# Side-chain chemistry at a minibinder interface with phosphoglycerate mutase

A protein surface rich in charged residues is difficult to bind. Its side chains are already well solvated, and where acids and bases lie together, a group that attracts one may repel its neighbor. This site on the glycolytic enzyme 2,3-bisphosphoglycerate-dependent phosphoglycerate mutase poses that problem to an 85-residue helical minibinder.

Target sequence: MNSNYLVLVRHGQSEWNAKNLFTGWKDPGLTEKGTAEAIRAGKHLKSLGLRFEVLYTSALVRAQLTGKIILDELGQSDLETIEDKALNERDYGELTGLNKDEARENFGIEQVQVWRRSYDIPPPGGESLKDTFNRVIPYFENKIQPLMKDKNVLISAHGNSLRALVKYLDDISEADIIKLEIGTGEPIVYKFTDGKFIKESHR

Starting binder sequence: GVAEVRREVEEVLAEVTEEFLADEKYRKLFKKFLELVDYLASLVDQAENAGNMEGYMEDINDSMIEIRAAMKELRQLQAEIEAAQ

The two are predicted to dock like this:
Amino acid sequence: MNSNYLVLVRHGQSEWNAKNLFTGWKDPGLTEKGTAEAIRAGKHLKSLGLRFEVLYTSALVRAQLTGKIILDELGQSDLETIEDKALNERDYGELTGLNKDEARENFGIEQVQVWRRSYDIPPPGGESLKDTFNRVIPYFENKIQPLMKDKNVLISAHGNSLRALVKYLDDISEADIIKLEIGTGEPIVYKFTDGKFIKESHR
Amino acid sequence: GVAEVRREVEEVLAEVTEEFLADEKYRKLFKKFLELVDYLASLVDQAENAGNMEGYMEDINDSMIEIRAAMKELRQLQAEIEAAQ
Repeated sequence: MNSNYLVLVRHGQSEWNAKNLFTGWKDPGLTEKGTAEAIRAGKHLKSLGLRFEVLYTSALVRAQLTGKIILDELGQSDLETIEDKALNERDYGELTGLNKDEARENFGIEQVQVWRRSYDIPPPGGESLKDTFNRVIPYFENKIQPLMKDKNVLISAHGNSLRALVKYLDDISEADIIKLEIGTGEPIVYKFTDGKFIKESHR
Repeated sequence: GVAEVRREVEEVLAEVTEEFLADEKYRKLFKKFLELVDYLASLVDQAENAGNMEGYMEDINDSMIEIRAAMKELRQLQAEIEAAQ
């Protein structure tokens, strides 16, 4: 009996992460550090003996590049890749492009914290965390989860969009998910067996 | 760094009185402050468990800034409440 694997990777550091900017749906590429993070993730997955049948990414280049770099390390550069806006990062609305320190000066630290760390309070013109989850989770359920009986799947996406999947897969409460973060370039490995996802603590 | 912020948090916690907590504005800010402290602790734990402190450092730095701002506001309210007594 073969178990199949779902692997989630938050993209490596982007140019706007390095500049302390709210990024959302803007489309910067990776820094040299971000590229190195993606290479390390690929080498780690290779050392675990993992190979994939499909890569899913967002429509944003930083996630696409991270996934491509990982596949290159695995010798799977030609693997079927599916890009979809449903996996895009949280839309930060009017915060997009602002330096985080300037946003705190302009709106106050409490207000910025509310927007960044509340489950259901969106920045003006953007998404709350709940809004992001409501587009990501149905996409996963309808398009990706059905593959798990037969395929190893790699997802290269973003901090908040992957928090949606982790909340869903690990059954994390609203109160606890607001405290969970996902580091850049860190693979999260789930084993799918008997219709259940089991998080691999040391992979 | 994180150790310095933790020491500063302990100093603020030692300053809290029942008189301060009776003030509604202070109580709300104090609750928010505690949530921020818990968030930082969670980030550090997550980074250590992942073996990836670097990949969390931007969030950790942002959290420390938020905590220090909250502590500044708490001390301002403490002074205002004391002056009104």

All structures and binding outcomes described here come from computation rather than experiment. Each variant is compared with the parent sequence, meaning the best design up to that point.

## Facing the target's charged side chains

The first variant puts glutamine in place of Tyr39, on binder helix 3, and predicted affinity decreases. The tyrosine hydrogen-bonds to target Arg117 and Glu181 and lies against both, as well as Lys179. Glutamine may be too small to fill that role, but the variant cannot be placed reliably on the target, so its contacts are unknown. Tyr39 stays.

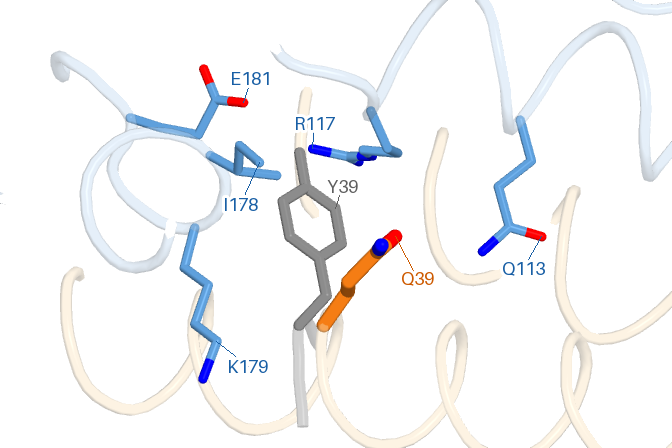
Glutamine in place of Tyr39 near target Arg117, Lys179 and Glu181, with the old side chain gray, the new one orange and target residues blue. Each close-up shows one of several predicted models, with close polar atoms joined by dashes; the text follows the consensus of the predictions, so the two can differ.

Arginine in place of Ile65, on binder helix 4, gives a large predicted gain. Isoleucine only grazes target Asp101 and Arg104, whereas arginine forms a salt bridge with Asp101 and a hydrogen bond to Asn20. These bonds, with a new salt bridge from binder Glu54 to target Arg40, plausibly outweigh the nearby positive charge of Arg104. The edit enters the parent sequence.

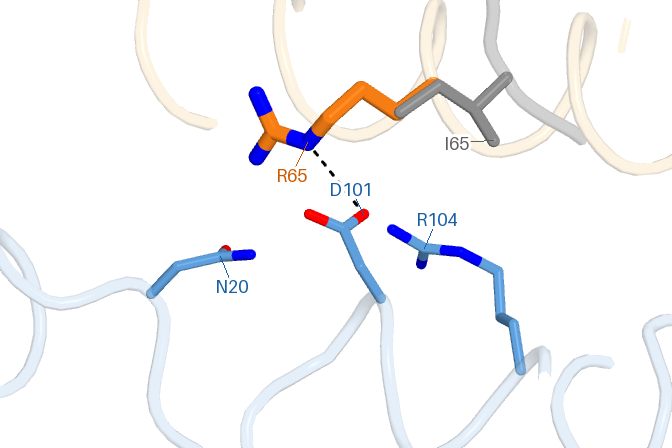
Arginine in place of Ile65, with target Asn20, Asp101 and Arg104.

With aspartate in place of Glu58 and serine in place of Asp59, both on helix 4, computed binding goes up sharply. The shorter acid at position 58 keeps its hydrogen bond to target Gln13. Serine gives up a salt bridge with target Arg10 but removes a negative charge beside target Glu181. Relief of that repulsion is a reasonable explanation, although neither edit is tested alone. Both are carried forward.

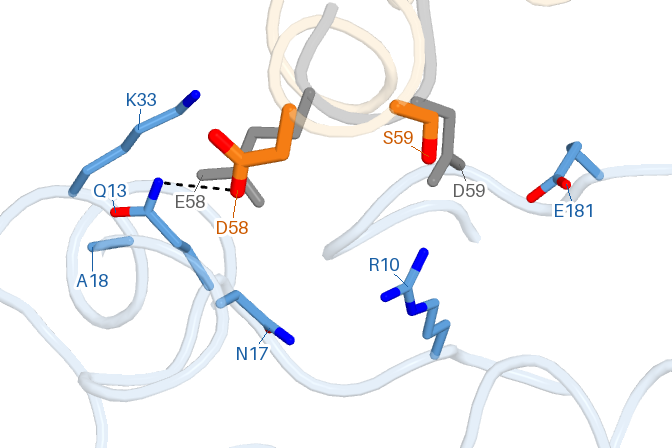
Aspartate in place of Glu58 and serine in place of Asp59, with target Arg10, Gln13 and Glu181.

## Along the target helix bearing Ile109 and Gln113

Phenylalanine in place of Leu36, on helix 3, leaves predicted affinity about the same. The ring keeps leucine's contact with target Gln113 and also reaches Ile109, but binder Glu66 loses salt bridges to target Arg104 and Arg116. The changes may offset each other, and leucine is retained.

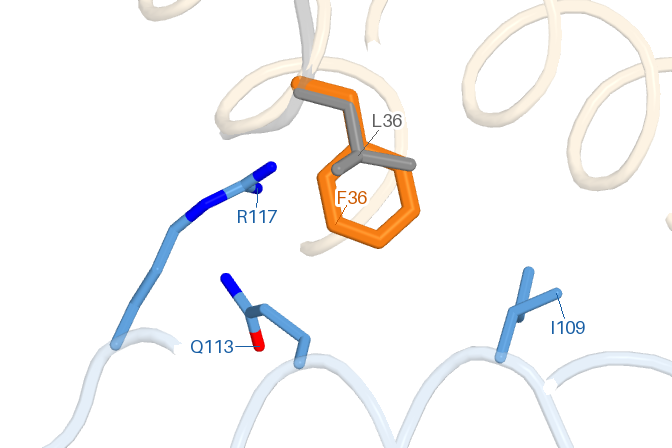
Phenylalanine in place of Leu36, with target Ile109, Gln113 and Arg117.

One helical turn earlier, threonine in place of Lys32 has a positive predicted effect. Lysine rests against target Glu110, while the compact, branched threonine meets both Glu110 and Gln113. Elsewhere, binder Asp38 pairs with target Lys179 and binder Ser59 hydrogen-bonds to target Glu181, so the benefit may be partly indirect. Thr32 joins the parent sequence.

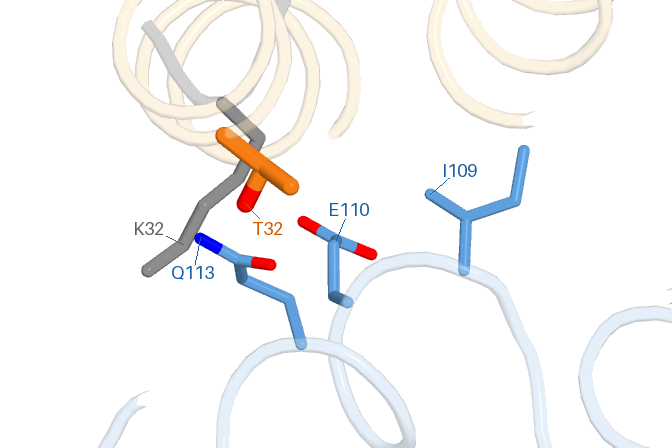
Threonine in place of Lys32, with target Ile109, Glu110 and Gln113.

The next variant combines aspartate in place of Asn49 on helix 3 with lysine in place of Glu73 on helix 4, and computed binding holds steady. Position 49 goes from no lasting contact to brushing target His202, while position 73 loosens its contact with target Ile109. Neither new charge finds a salt-bridge partner, and neither edit is kept.

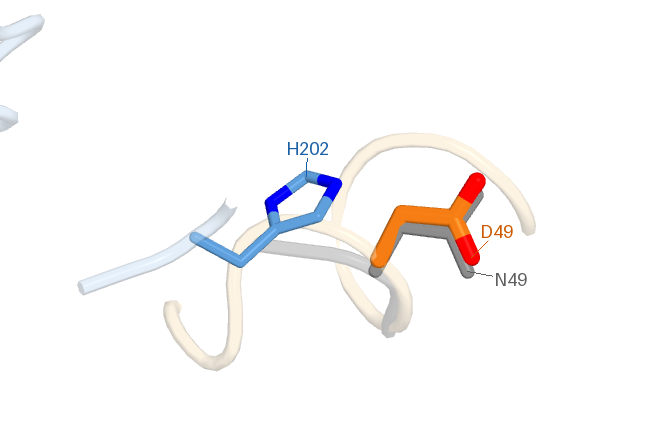
Aspartate in place of Asn49, with target His202.

## Helix 4 between the arginine cluster and the Glu181 loop

Aspartate in place of Glu66 brings a predicted loss. Glutamate forms salt bridges with target Arg104, Arg116 and Arg117. Aspartate, shorter by a methylene group, touches Ile109 but no longer pairs with Arg117, and polar contacts from helix 3 to target Glu110, Gln113 and Lys179 disappear. Reach appears to matter as well as charge, and Glu66 remains.

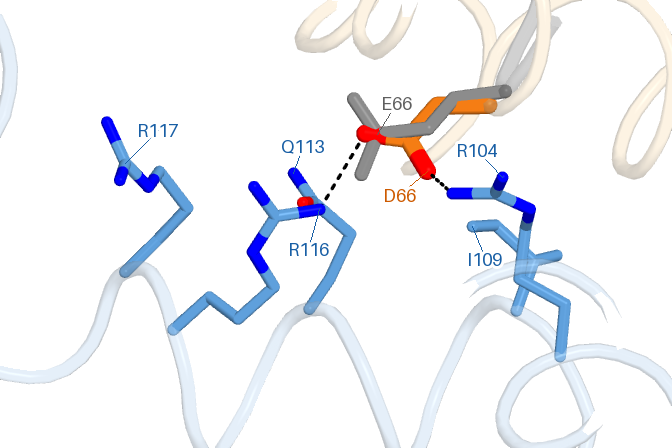
Aspartate in place of Glu66, with target Arg104, Ile109, Arg116 and Arg117.

For histidine in place of Tyr56, the predicted effect is neutral. Both rings lie along target Glu181, Ile182 and Gly183 and hydrogen-bond to Glu186, while a bond to the target backbone shifts from Glu181 to Gly183. Either polar ring seems to suit this loop, and the parent sequence keeps tyrosine.

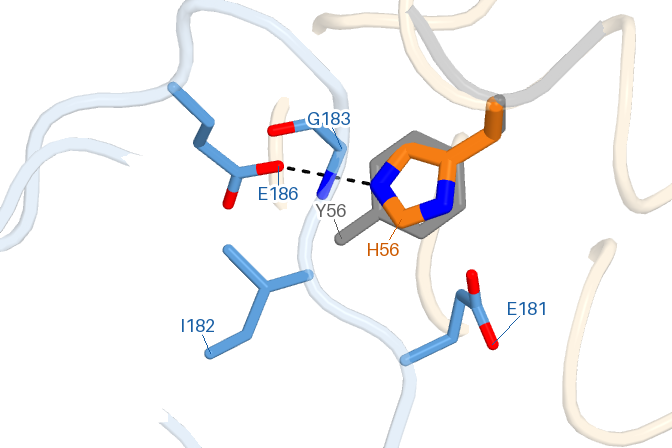
Histidine in place of Tyr56, with target Glu181, Ile182, Gly183 and Glu186.

When glutamine in place of Leu29, on helix 3, accompanies lysine in place of Glu66, predicted affinity decreases steeply. In the parent sequence, Leu29 lies against target Glu110 and bonds to it through the binder backbone, while Glu66 engages the arginine cluster. The variant yields no dependable bound structure. Repulsion between lysine and the arginines is a likely contributor, but it cannot be separated from the change at position 29. Both edits are dropped.

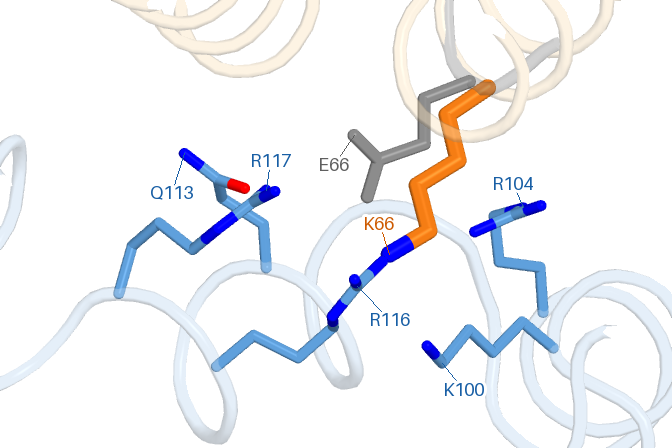
Lysine in place of Glu66, laid onto the parent sequence's pose, with target Lys100, Arg104, Arg116 and Arg117.

## The margins of the interface

Serine in place of Ala50, late in helix 3, makes little difference to computed binding. The alanine backbone hydrogen-bonds to target Arg203, whereas serine only skims Glu186. A new bond from binder Asn52 to the backbone of target Thr184 may compensate. The edit is not adopted.

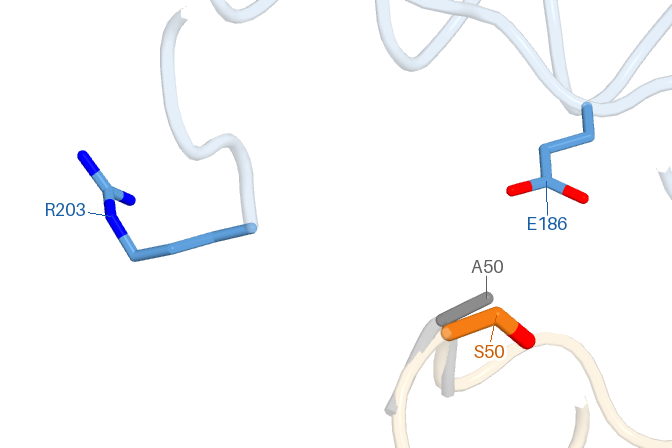
Serine in place of Ala50, with target Glu186 and Arg203.

Tyrosine in place of Ala70, on helix 4, produces a large predicted loss. The ring presses against target Ile109, which alanine scarcely reaches, but binder Leu29 and Thr32 lose contacts with target Glu110, and binder Glu35 loses its bond to target Gln113. The added bulk probably disturbs the seating of helix 3, so alanine stays.

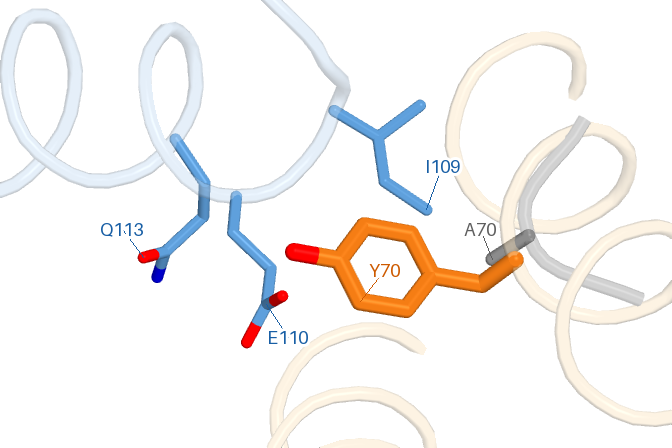
Tyrosine in place of Ala70, with target Ile109, Glu110 and Gln113.

With glutamate in place of Asn49 and serine in place of Ala84, near the binder's C-terminus, predicted affinity is essentially unchanged. Neither position contacts the target consistently before or after, which probably explains the indifference. The parent sequence stands.

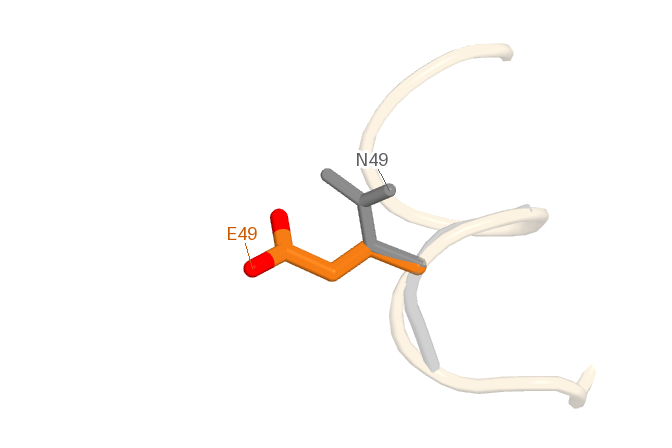
Glutamate in place of Asn49, with no target residue close enough to be drawn.

## Around target Glu181 and Lys33

Asparagine in place of Ser59, on helix 4, gives neither a predicted gain nor a loss. Serine's hydrogen bond to target Glu181 gives way to glancing contacts with Glu181 and Arg10, while binder Tyr39 settles against Glu181. This suggests that being uncharged matters more here than the particular bond. Serine is retained.

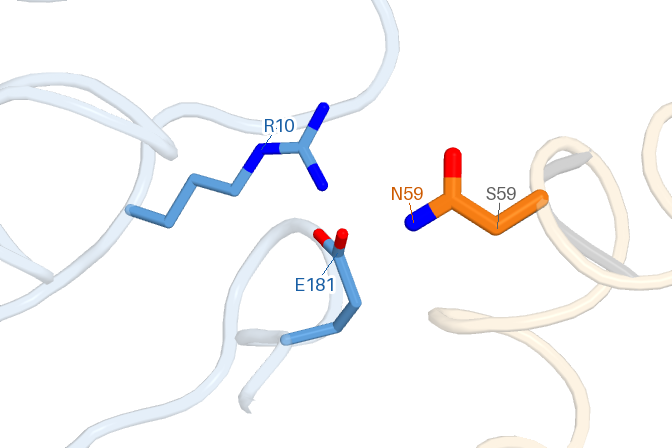
Asparagine in place of Ser59, with target Arg10 and Glu181.

With glutamate in place of Tyr39, computed binding goes down. The acid forms salt bridges with target Arg116 and Arg117 and bonds to Gln113, but abandons tyrosine's contacts with Lys179 and Glu181. Binder Asp38 and Asp62 also lose their salt bridges to target Lys179 and Arg116, respectively. The new ion pairs appear to come at the expense of existing interactions, and the edit is set aside.

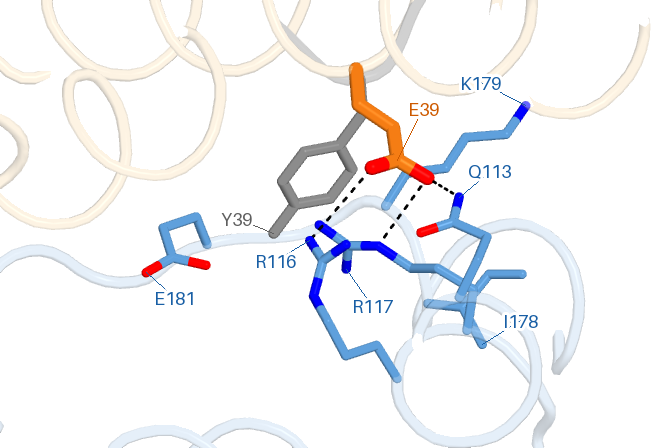
Glutamate in place of Tyr39, with target Gln113, Arg116, Arg117, Lys179 and Glu181.

Phenylalanine in place of both Tyr39 and Leu43, on helix 3, has a negative predicted effect. Phe39 lies against target Arg117, Ile178 and Lys179 but lacks the hydroxyl that bonds to Glu181. Phe43 keeps leucine's contact with Glu181 and extends to Arg117. The missing hydroxyl, the extra bulk or both could be responsible, and neither edit is carried forward.

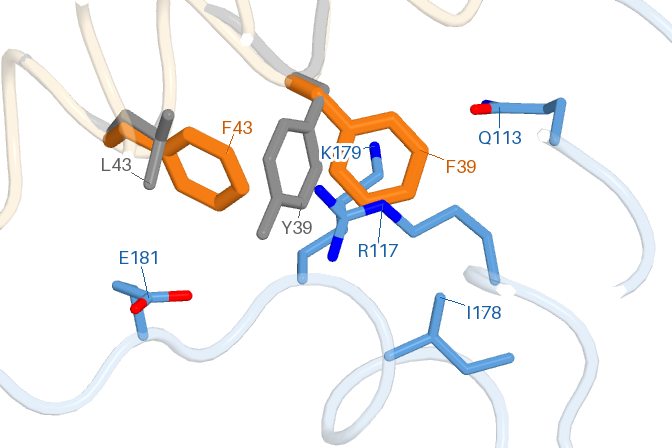
Phenylalanine in place of Tyr39 and Leu43, with target Arg117, Ile178, Lys179 and Glu181.

Glycine in place of Met57, on helix 4, leaves computed binding about level. Methionine makes only marginal contact with target Lys33, and glycine makes none that persists. Although binder Tyr56 no longer rests against target Glu186, little seems to depend on the methionine side chain. The edit is not kept.

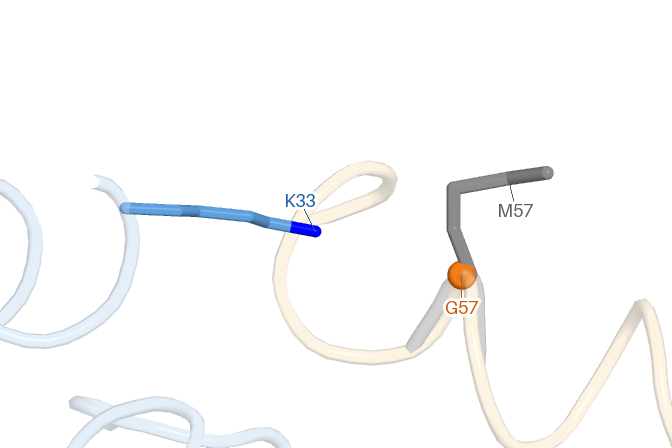
Glycine in place of Met57, with target Lys33.

## The interface as a whole

The best design carries Thr32, Asp58, Ser59 and Arg65, and shows a large predicted gain over the start, with a confidently modelled interface.

Final binder sequence: GVAEVRREVEEVLAEVTEEFLADEKYRKLFKTFLELVDYLASLVDQAENAGNMEGYMDSINDSMREIRAAMKELRQLQAEIEAAQ

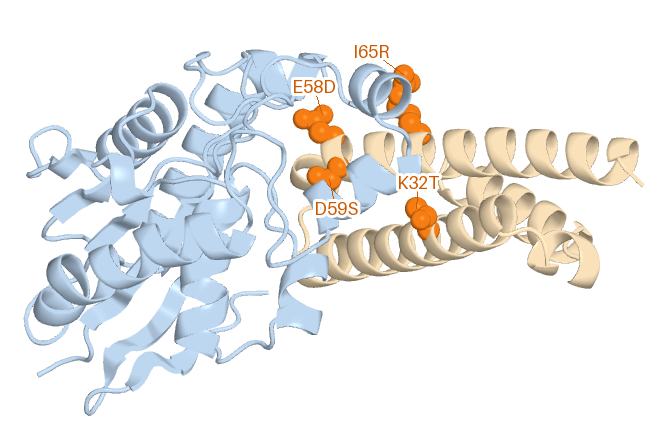
The whole final complex, with the target pale blue, the binder pale orange and side chains that differ from the start as orange spheres.

On binder helix 4, the predictions favor charges matched to their immediate neighbors: arginine at 65 for target Asp101, aspartate at 62 (never varied) for Arg104 and Arg116, and glutamate at 66 to span the arginine cluster. Position 59 is best left uncharged beside target Glu181, with aspartate at 58 bonding to Gln13. Position 56 accepts tyrosine or histidine against the Glu181 loop.

On helix 3, they favor tyrosine at 39, which combines a packing surface with a hydrogen-bonding hydroxyl, and threonine at 32 against target Glu110 and Gln113. Binder positions 36, 49, 50, 57, 73 and 84 tolerate the edits tried without predicted benefit. The predictions argue against glutamine or glutamate at 39, paired phenylalanines at 39 and 43, a bulky ring at 70, and a shorter acid or, probably, a positive charge at 66. Above all, they favor new contacts that leave both helices well seated on the target.